Researcher: The binder covers an exposed strand and the helices beside it on a ribonucleoside-diphosphate reductase from Rhodospirillales, possibly just one domain of the enzyme.

The target sequence is: MERQRLPNRRLCLTETLEWCEHTWLMNVGFDVDGRVREVFIDGNKVGSLFEGLLDDACVLVSHLLQIGRTPADLVRRLGGSEAEPASPIGLVARQLARLEADAGVIVREVYALAGQRGAAE

The starting antibody Fv is: VH: EVQLVESGGGVVQPGRSLRLSCAASGFTISGYFMHWVRQAPGKGPEWVAVIFGDGSNKHSADSVKGRFTISRDNSFNTLYLQMNSLGPEDTAVYYCARLVLSGLKFEGEDEEDFWGQGTLVTVSS VL: QSVLTQPPSVSGAPGQRVTISCTGSSSNIGYYNGVHWYQQLPGRAPKLLIFDNNKRPSGVPDRFSGSKSGTSASLAITGLQTEDEAYYYCQSSESLFKNYVFGGGTKVTVL

Co-folded model of the target and the binder:
Amino acid sequence: MERQRLPNRRLCLTETLEWCEHTWLMNVGFDVDGRVREVFIDGNKVGSLFEGLLDDACVLVSHLLQIGRTPADLVRRLGGSEAEPASPIGLVARQLARLEADAGVIVREVYALAGQRGAAE
Amino acid sequence: EVQLVESGGGVVQPGRSLRLSCAASGFTISGYFMHWVRQAPGKGPEWVAVIFGDGSNKHSADSVKGRFTISRDNSFNTLYLQMNSLGPEDTAVYYCARLVLSGLKFEGEDEEDFWGQGTLVTVSS
Amino acid sequence: QSVLTQPPSVSGAPGQRVTISCTGSSSNIGYYNGVHWYQQLPGRAPKLLIFDNNKRPSGVPDRFSGSKSGTSASLAITGLQTEDEAYYYCQSSESLFKNYVFGGGTKVTVL
Repeated sequence: MERQRLPNRRLCLTETLEWCEHTWLMNVGFDVDGRVREVFIDGNKVGSLFEGLLDDACVLVSHLLQIGRTPADLVRRLGGSEAEPASPIGLVARQLARLEADAGVIVREVYALAGQRGAAE
Repeated sequence: EVQLVESGGGVVQPGRSLRLSCAASGFTISGYFMHWVRQAPGKGPEWVAVIFGDGSNKHSADSVKGRFTISRDNSFNTLYLQMNSLGPEDTAVYYCARLVLSGLKFEGEDEEDFWGQGTLVTVSS
Repeated sequence: QSVLTQPPSVSGAPGQRVTISCTGSSSNIGYYNGVHWYQQLPGRAPKLLIFDNNKRPSGVPDRFSGSKSGTSASLAITGLQTEDEAYYYCQSSESLFKNYVFGGGTKVTVL
């Protein structure tokens, strides 16, 4: 199973993620087909065990996405429900599924437009 | 140098129509999301409409939906706003703009907006 | 009645710090992380000052900074200079590329 990497010039989206009293910046990377392949958390306090675990979980999620899993696949494996995720990574997975569904067409069009600008210039 | 130059504004009576033009230079408009944004005197800006891709993908604010139509002519690198059924609430300076997307961008790349000088539309009896 | 609420004016002496609040809702600031700030000089179009909450375009001095928390955003200007006297607008959106919403603007006066 081959890892699907993001393009060199990659399209990203930043979203605020809230869990209880925690607020994070979630960064999402898309491939040219509008699929989510990468997620990172910004704004974590260095050295926090809880936020360190969330960072590591996002690395693992990114790897799973890059080998062909979808956010929906991940949501099916995680605890809680669509309305009430059981954990911060469960919330991440559900937000990724929403973003892929909402943004995928636009992401493909942005990549296509960027390719046209590069070729014309 | 990127430039956007609006034209076609003026004074019109309520119920009339007006067509605004925006001539673009220094870039090709078909490669970007292009917007109209208006600003009534003493007020903040109000987003009006966006067009992108081959020109078939266009959207407008609820306040102007059905009355205003954004369009473009790639041969002349020109953006248009057709404004029908004008009322006093449409009085504003109208800007064409190349705006930054909200949150969606290529990683590590700088972002820059471009606005024209604006054209004044006054709807008065 | 702008969708986003800003104070109508703030003022400060040269060298001072001023802040401008921007209050929205869960459907705009609280939903997307793309709060932008614009500076508008008299007789000119707005110009992007801060994008994506806290990022500066090339050429914008680091004395301008932005932040976001919950359904509110803030612009800070440190080391206030006479050239900073302008109107400042916050902008959010209810979509990635459409339904942009703006504040009513804040006049910054340098005393």

How does it sit there?

Modeller: All structures and binding effects here are model predictions, not experimental findings. Numbering runs sequentially along each chain, with HC and LC marking the antibody's heavy and light chains. HC CDR-H3 pairs its backbone with the target's R10 and C12, while CDR-H1 and CDR-H2 face the helix running through I106 and R117.

Researcher: The first trial is HC Y32F+E107I. What happens?

Modeller: Predicted affinity holds about level, so the starting design remains the baseline. HC F32 rests against target R117 as the tyrosine does. HC I107 gives up a salt bridge to target R10 but keeps the backbone hydrogen bond and the packing against R10 and C12.

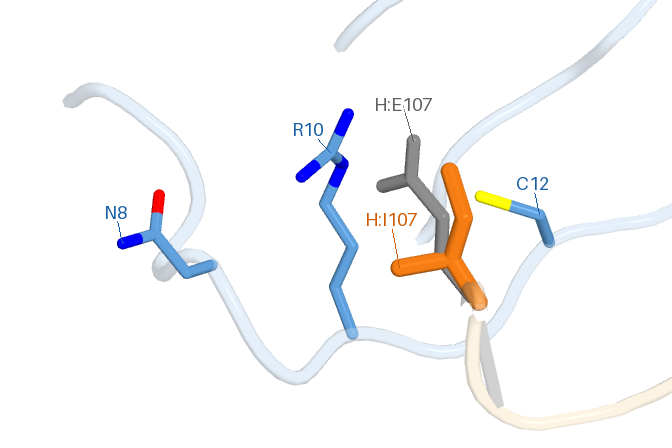
HC E107I beside target N8, R10 and C12, with the old side chain gray, the new one orange and target residues blue. In every panel, a dashed line is a polar contact in that particular model; the text goes by what most predictions agree on, which may be fewer bonds.

Researcher: And HC E107D?

Modeller: The modelled interaction gets weaker. The shorter aspartate keeps the backbone bond to target R10 but loses both the salt bridge and the packing. Given the isoleucine result, side-chain contact probably matters more here than charge alone.

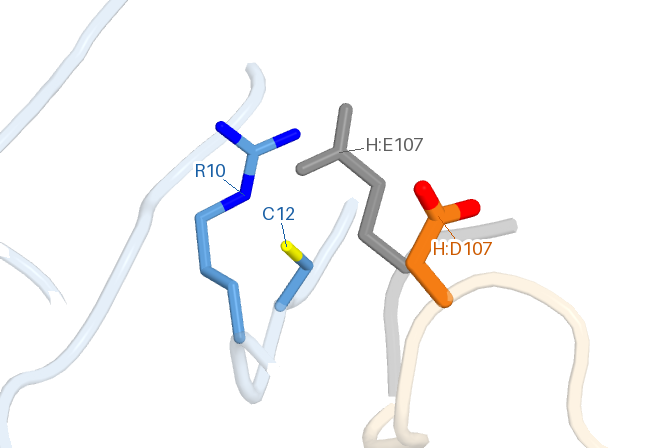
HC E107D with target R10 and C12.

Researcher: What about HC G103M + LC Y31K?

Modeller: Predicted affinity falls. HC M103, like the glycine, only grazes target C12 through T14. LC Y31 lies against target R98 and hydrogen-bonds to it; lysine does neither and may be repelled by the arginine. Either mutation could be responsible.

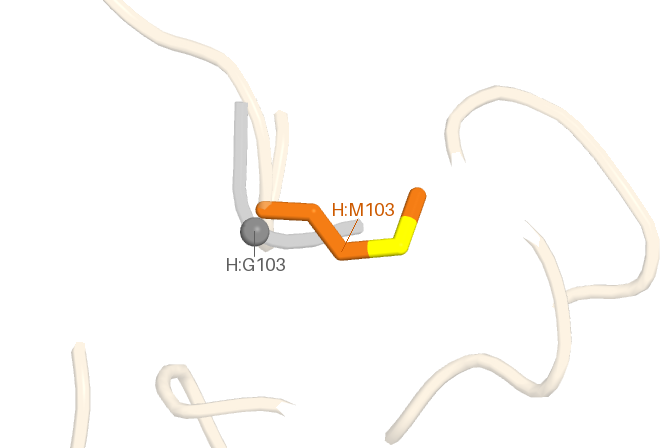
HC G103M, with no target residue close enough to be drawn.

Researcher: How does HC Y32F+G53L fare?

Modeller: The predicted effect is strongly negative, and the binder no longer docks reliably. HC Y32F was tolerated earlier, so suspicion falls on leucine replacing a CDR-H2 glycine that just brushes target L113.

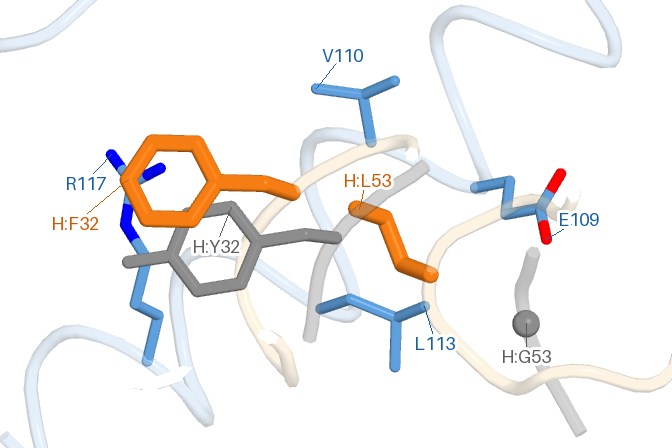
HC G53L and Y32F with target E109, V110, L113 and R117.

Researcher: And HC G53V by itself?

Modeller: The modelled interaction gets much weaker, again without a dependable placement. Changing this glycine is enough by itself, perhaps because a branched side chain crowds the target helix or strains the loop.

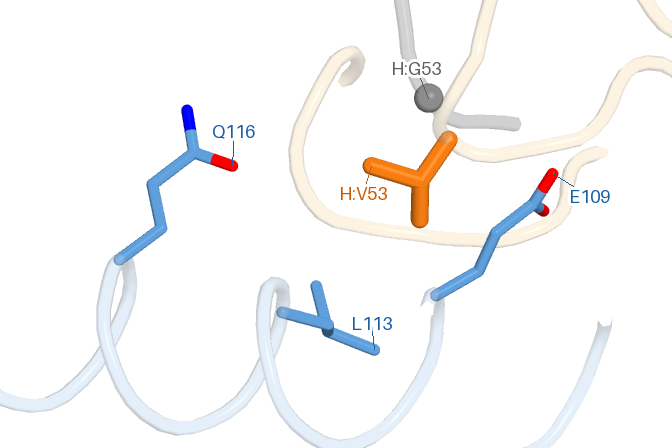
HC G53V near target E109, L113 and Q116.

Researcher: What does HC S30I+F106E do?

Modeller: Predicted affinity drops sharply, and the binding mode becomes uncertain. HC S30 hardly meets target L113, whereas HC F106 nestles among target R9, R10, L11, V110, Y111 and A114. Putting a charge in that largely hydrophobic pocket is the likelier cause, though the pair isn't separated.

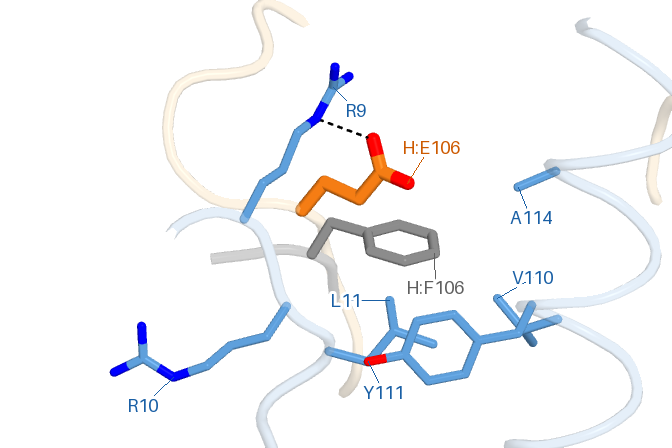
HC F106E amid target R9, R10, L11, V110, Y111 and A114.

Researcher: What about HC G53A?

Modeller: The predicted effect is strongly negative, with no trustworthy docking. Even a methyl group is too much. The faint contact with target L113 doesn't explain this; the loop may need a backbone shape that only glycine adopts easily.

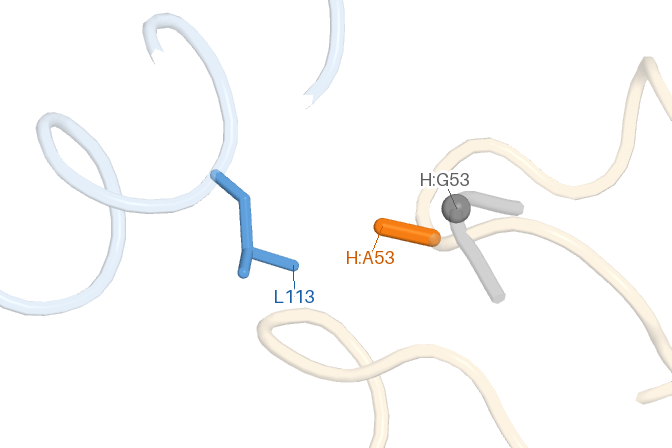
HC G53A next to target L113.

Researcher: How about HC G31W + LC N54W?

Modeller: Predicted affinity rises, making this the baseline. HC G31 offers only a backbone hydrogen bond to target R117, while tryptophan spreads over Q116, R117 and A120. LC position 54 goes from no lasting contact to covering target T14 and L25. Both rings plausibly bury more surface, outweighing a lost contact between HC L104 and target L13, but their shares are unknown.

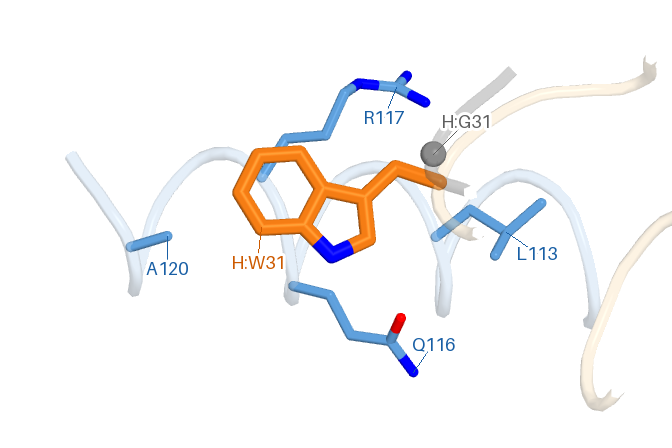
HC G31W with target L113, Q116, R117 and A120.

Researcher: On that baseline, HC K105R + LC K55N?

Modeller: The modelled interaction gets stronger, and both mutations carry forward. HC R105 keeps the lysine's backbone bond to target C12, and LC N55 gives up a marginal touch on T14. These contacts don't account for the gain.

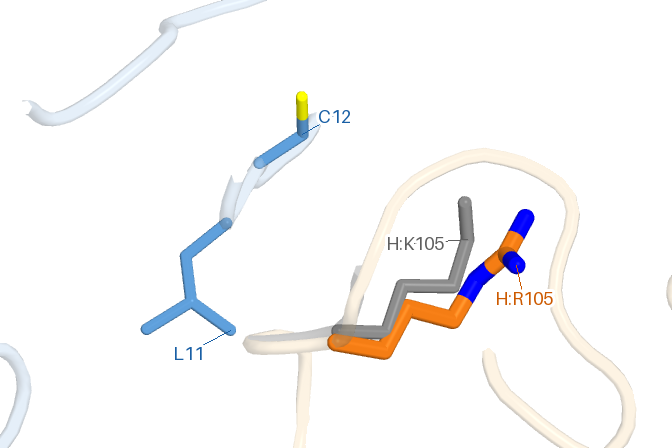
HC K105R beside target L11 and C12.

Researcher: And HC E109Q + LC Y31Q?

Modeller: Predicted affinity barely moves, so the baseline stays. HC Q109 loses the salt bridge to target R9, and LC Q31 loses the hydrogen bond the tyrosine now makes to target D102. HC W31 picks up target Q116, while CDR-H3 sheds some packing on R10 and C12. Neither lost polar link appears essential.

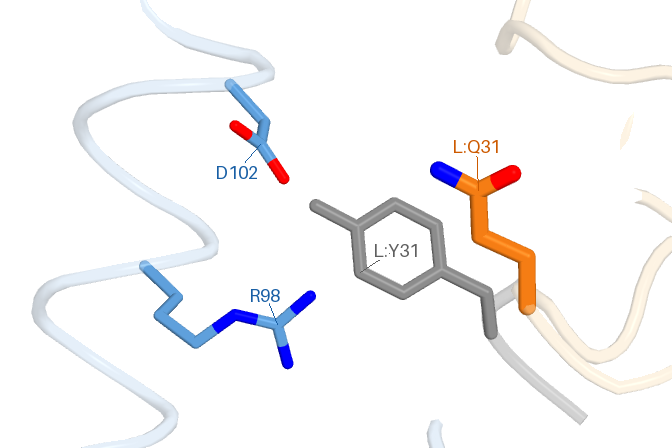
LC Y31Q with target R98 and D102.

Researcher: What comes of HC F52Y+E112F?

Modeller: The modelled interaction gets far weaker, and no convincing complex emerges. HC F52 presses against target I106 and E109, where an added hydroxyl might not fit. HC E112 has no stable target contact, though replacing it could disturb CDR-H3.

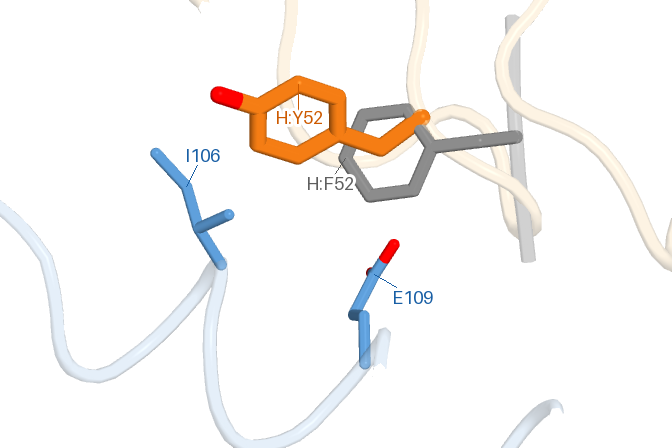
HC F52Y beside target I106 and E109.

Researcher: And HC F52Y+E109T?

Modeller: Predicted affinity falls steeply. HC Y52 loses target I106 and only skims target E109. HC T109 leaves target R9, and HC F106 slips off R10, despite a new bond from the LC G70 backbone to target E18. Losing the R9 salt bridge was tolerable before, so the tyrosine common to both trials is the main suspect, although it is never tried alone.

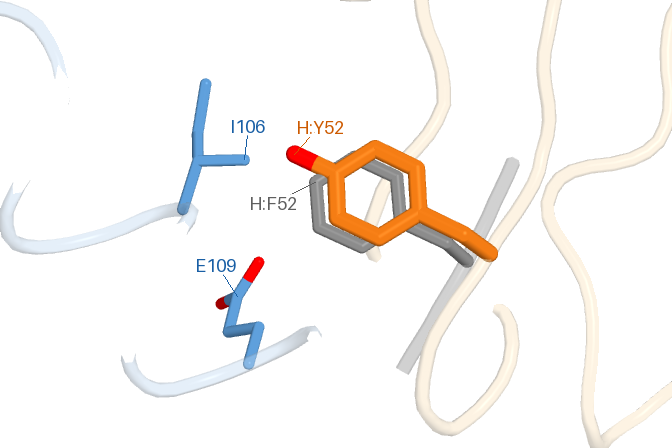
HC F52Y with target I106 and E109.

Researcher: What does LC G34L do?

Modeller: The predicted effect is positive, and it joins the baseline. Where glycine makes no lasting contact, this CDR-L1 leucine lies against target T14 and E15, and the binder shifts. HC G103 gains a backbone bond with target T14, HC N57 hydrogen-bonds to target E109, and HC L104 regains L13. HC W31 and Y32 loosen their hold around target R117 and A120. Closer seating along the strand seems to outweigh that cost.

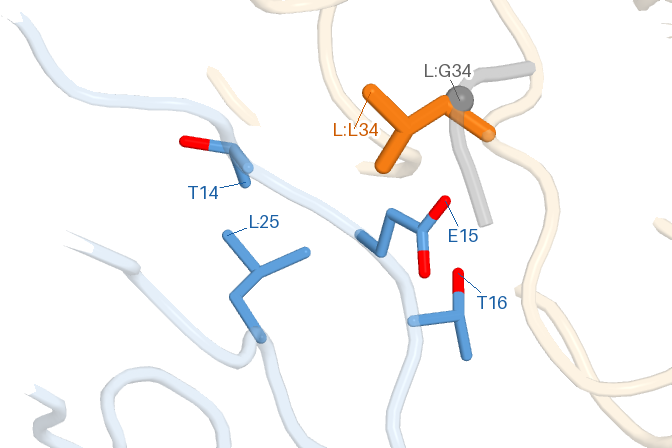
LC G34L with target T14, E15, T16 and L25, the old binder overlaid on the new pose.

Researcher: What about LC L34G+W54N?

Modeller: The modelled interaction gets weaker. Both restored residues lose their target contacts: T14 and E15 for the leucine, and T23, W24, L25, G43 and N44 for the tryptophan. The binder shifts, recovering HC W31 contacts but losing those just gained by HC N57, G103 and L104, which fits leucine setting the seating.

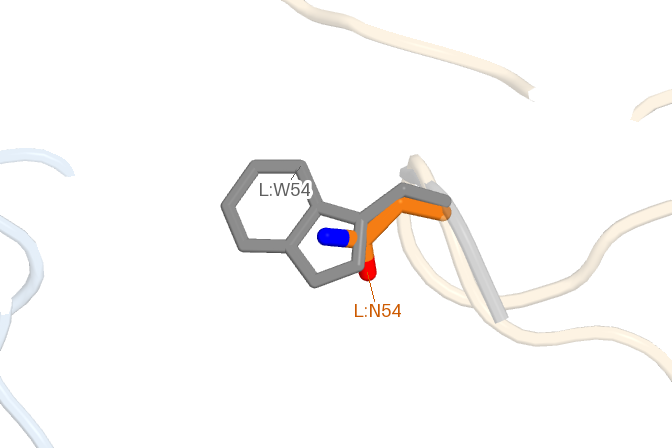
LC W54N, with the old binder overlaid on the new pose and no target residue close enough to be drawn.

Researcher: And LC Y32G+W54N?

Modeller: Predicted affinity falls. LC G32 keeps its backbone bond with target T16 but loses the ring's contact with Q95, and LC N54 again leaves the patch around target L25 bare. LC N33 and D52 and HC N57 also lose contacts, while HC W31 and Y32 gain some. The tryptophan looks useful, though neither trial isolates its removal.

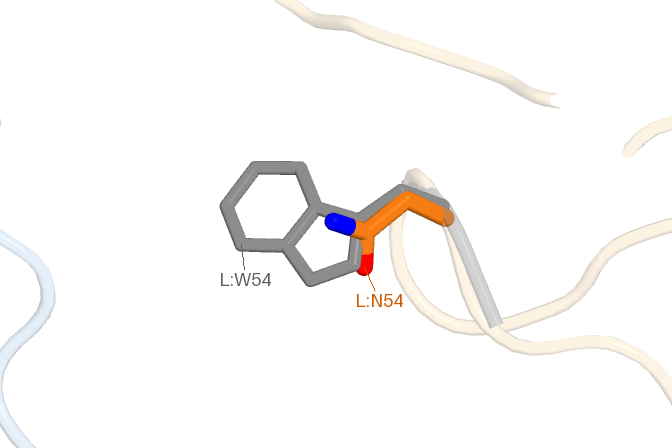
LC W54N, with the old binder overlaid on the new pose and no target residue near enough to appear.

Researcher: Which design is best overall?

Modeller: The one carrying HC G31W+K105R and LC G34L+N54W+K55N. Its predicted binding is far stronger than the start's, with a confidently modelled interface.

Its sequence is: VH: EVQLVESGGGVVQPGRSLRLSCAASGFTISWYFMHWVRQAPGKGPEWVAVIFGDGSNKHSADSVKGRFTISRDNSFNTLYLQMNSLGPEDTAVYYCARLVLSGLRFEGEDEEDFWGQGTLVTVSS VL: QSVLTQPPSVSGAPGQRVTISCTGSSSNIGYYNLVHWYQQLPGRAPKLLIFDNWNRPSGVPDRFSGSKSGTSASLAITGLQTEDEAYYYCQSSESLFKNYVFGGGTKVTVL

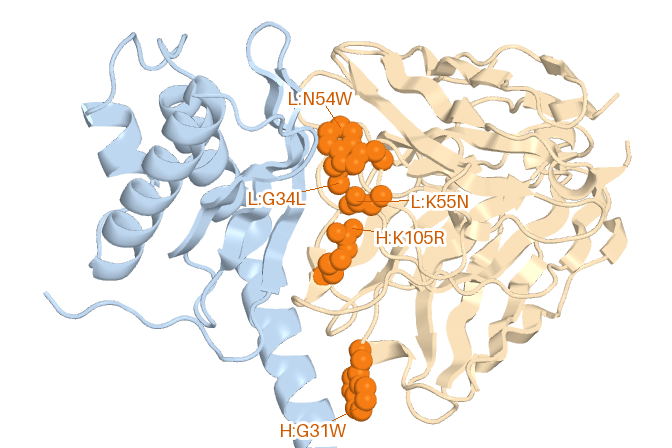
The whole final complex, target pale blue and binder pale orange, with side chains that differ from the start as orange spheres.

Researcher: What does this target want from a binder?

Modeller: The predictions favor backbone pairing along its exposed strand, with HC 107, 105 and 103 meeting target R10, C12 and T14, and LC 32 meeting T16. Hydrophobic side chains surround that pairing: HC F106 between strand and helix, HC F52 on the helix, and HC L104 with LC L96 and F97 around target L13, A103 and I106.

They also favor leucine at LC 34, and tryptophans at HC 31 and LC 54 over target R117 and the L25 patch. Individual salt bridges seem less important, but HC 107 needs a side chain that still lies against R10. The predictions argue against aspartate there and against replacing HC G53, and, less certainly, against tyrosine at HC 52 or a negative charge at HC 106.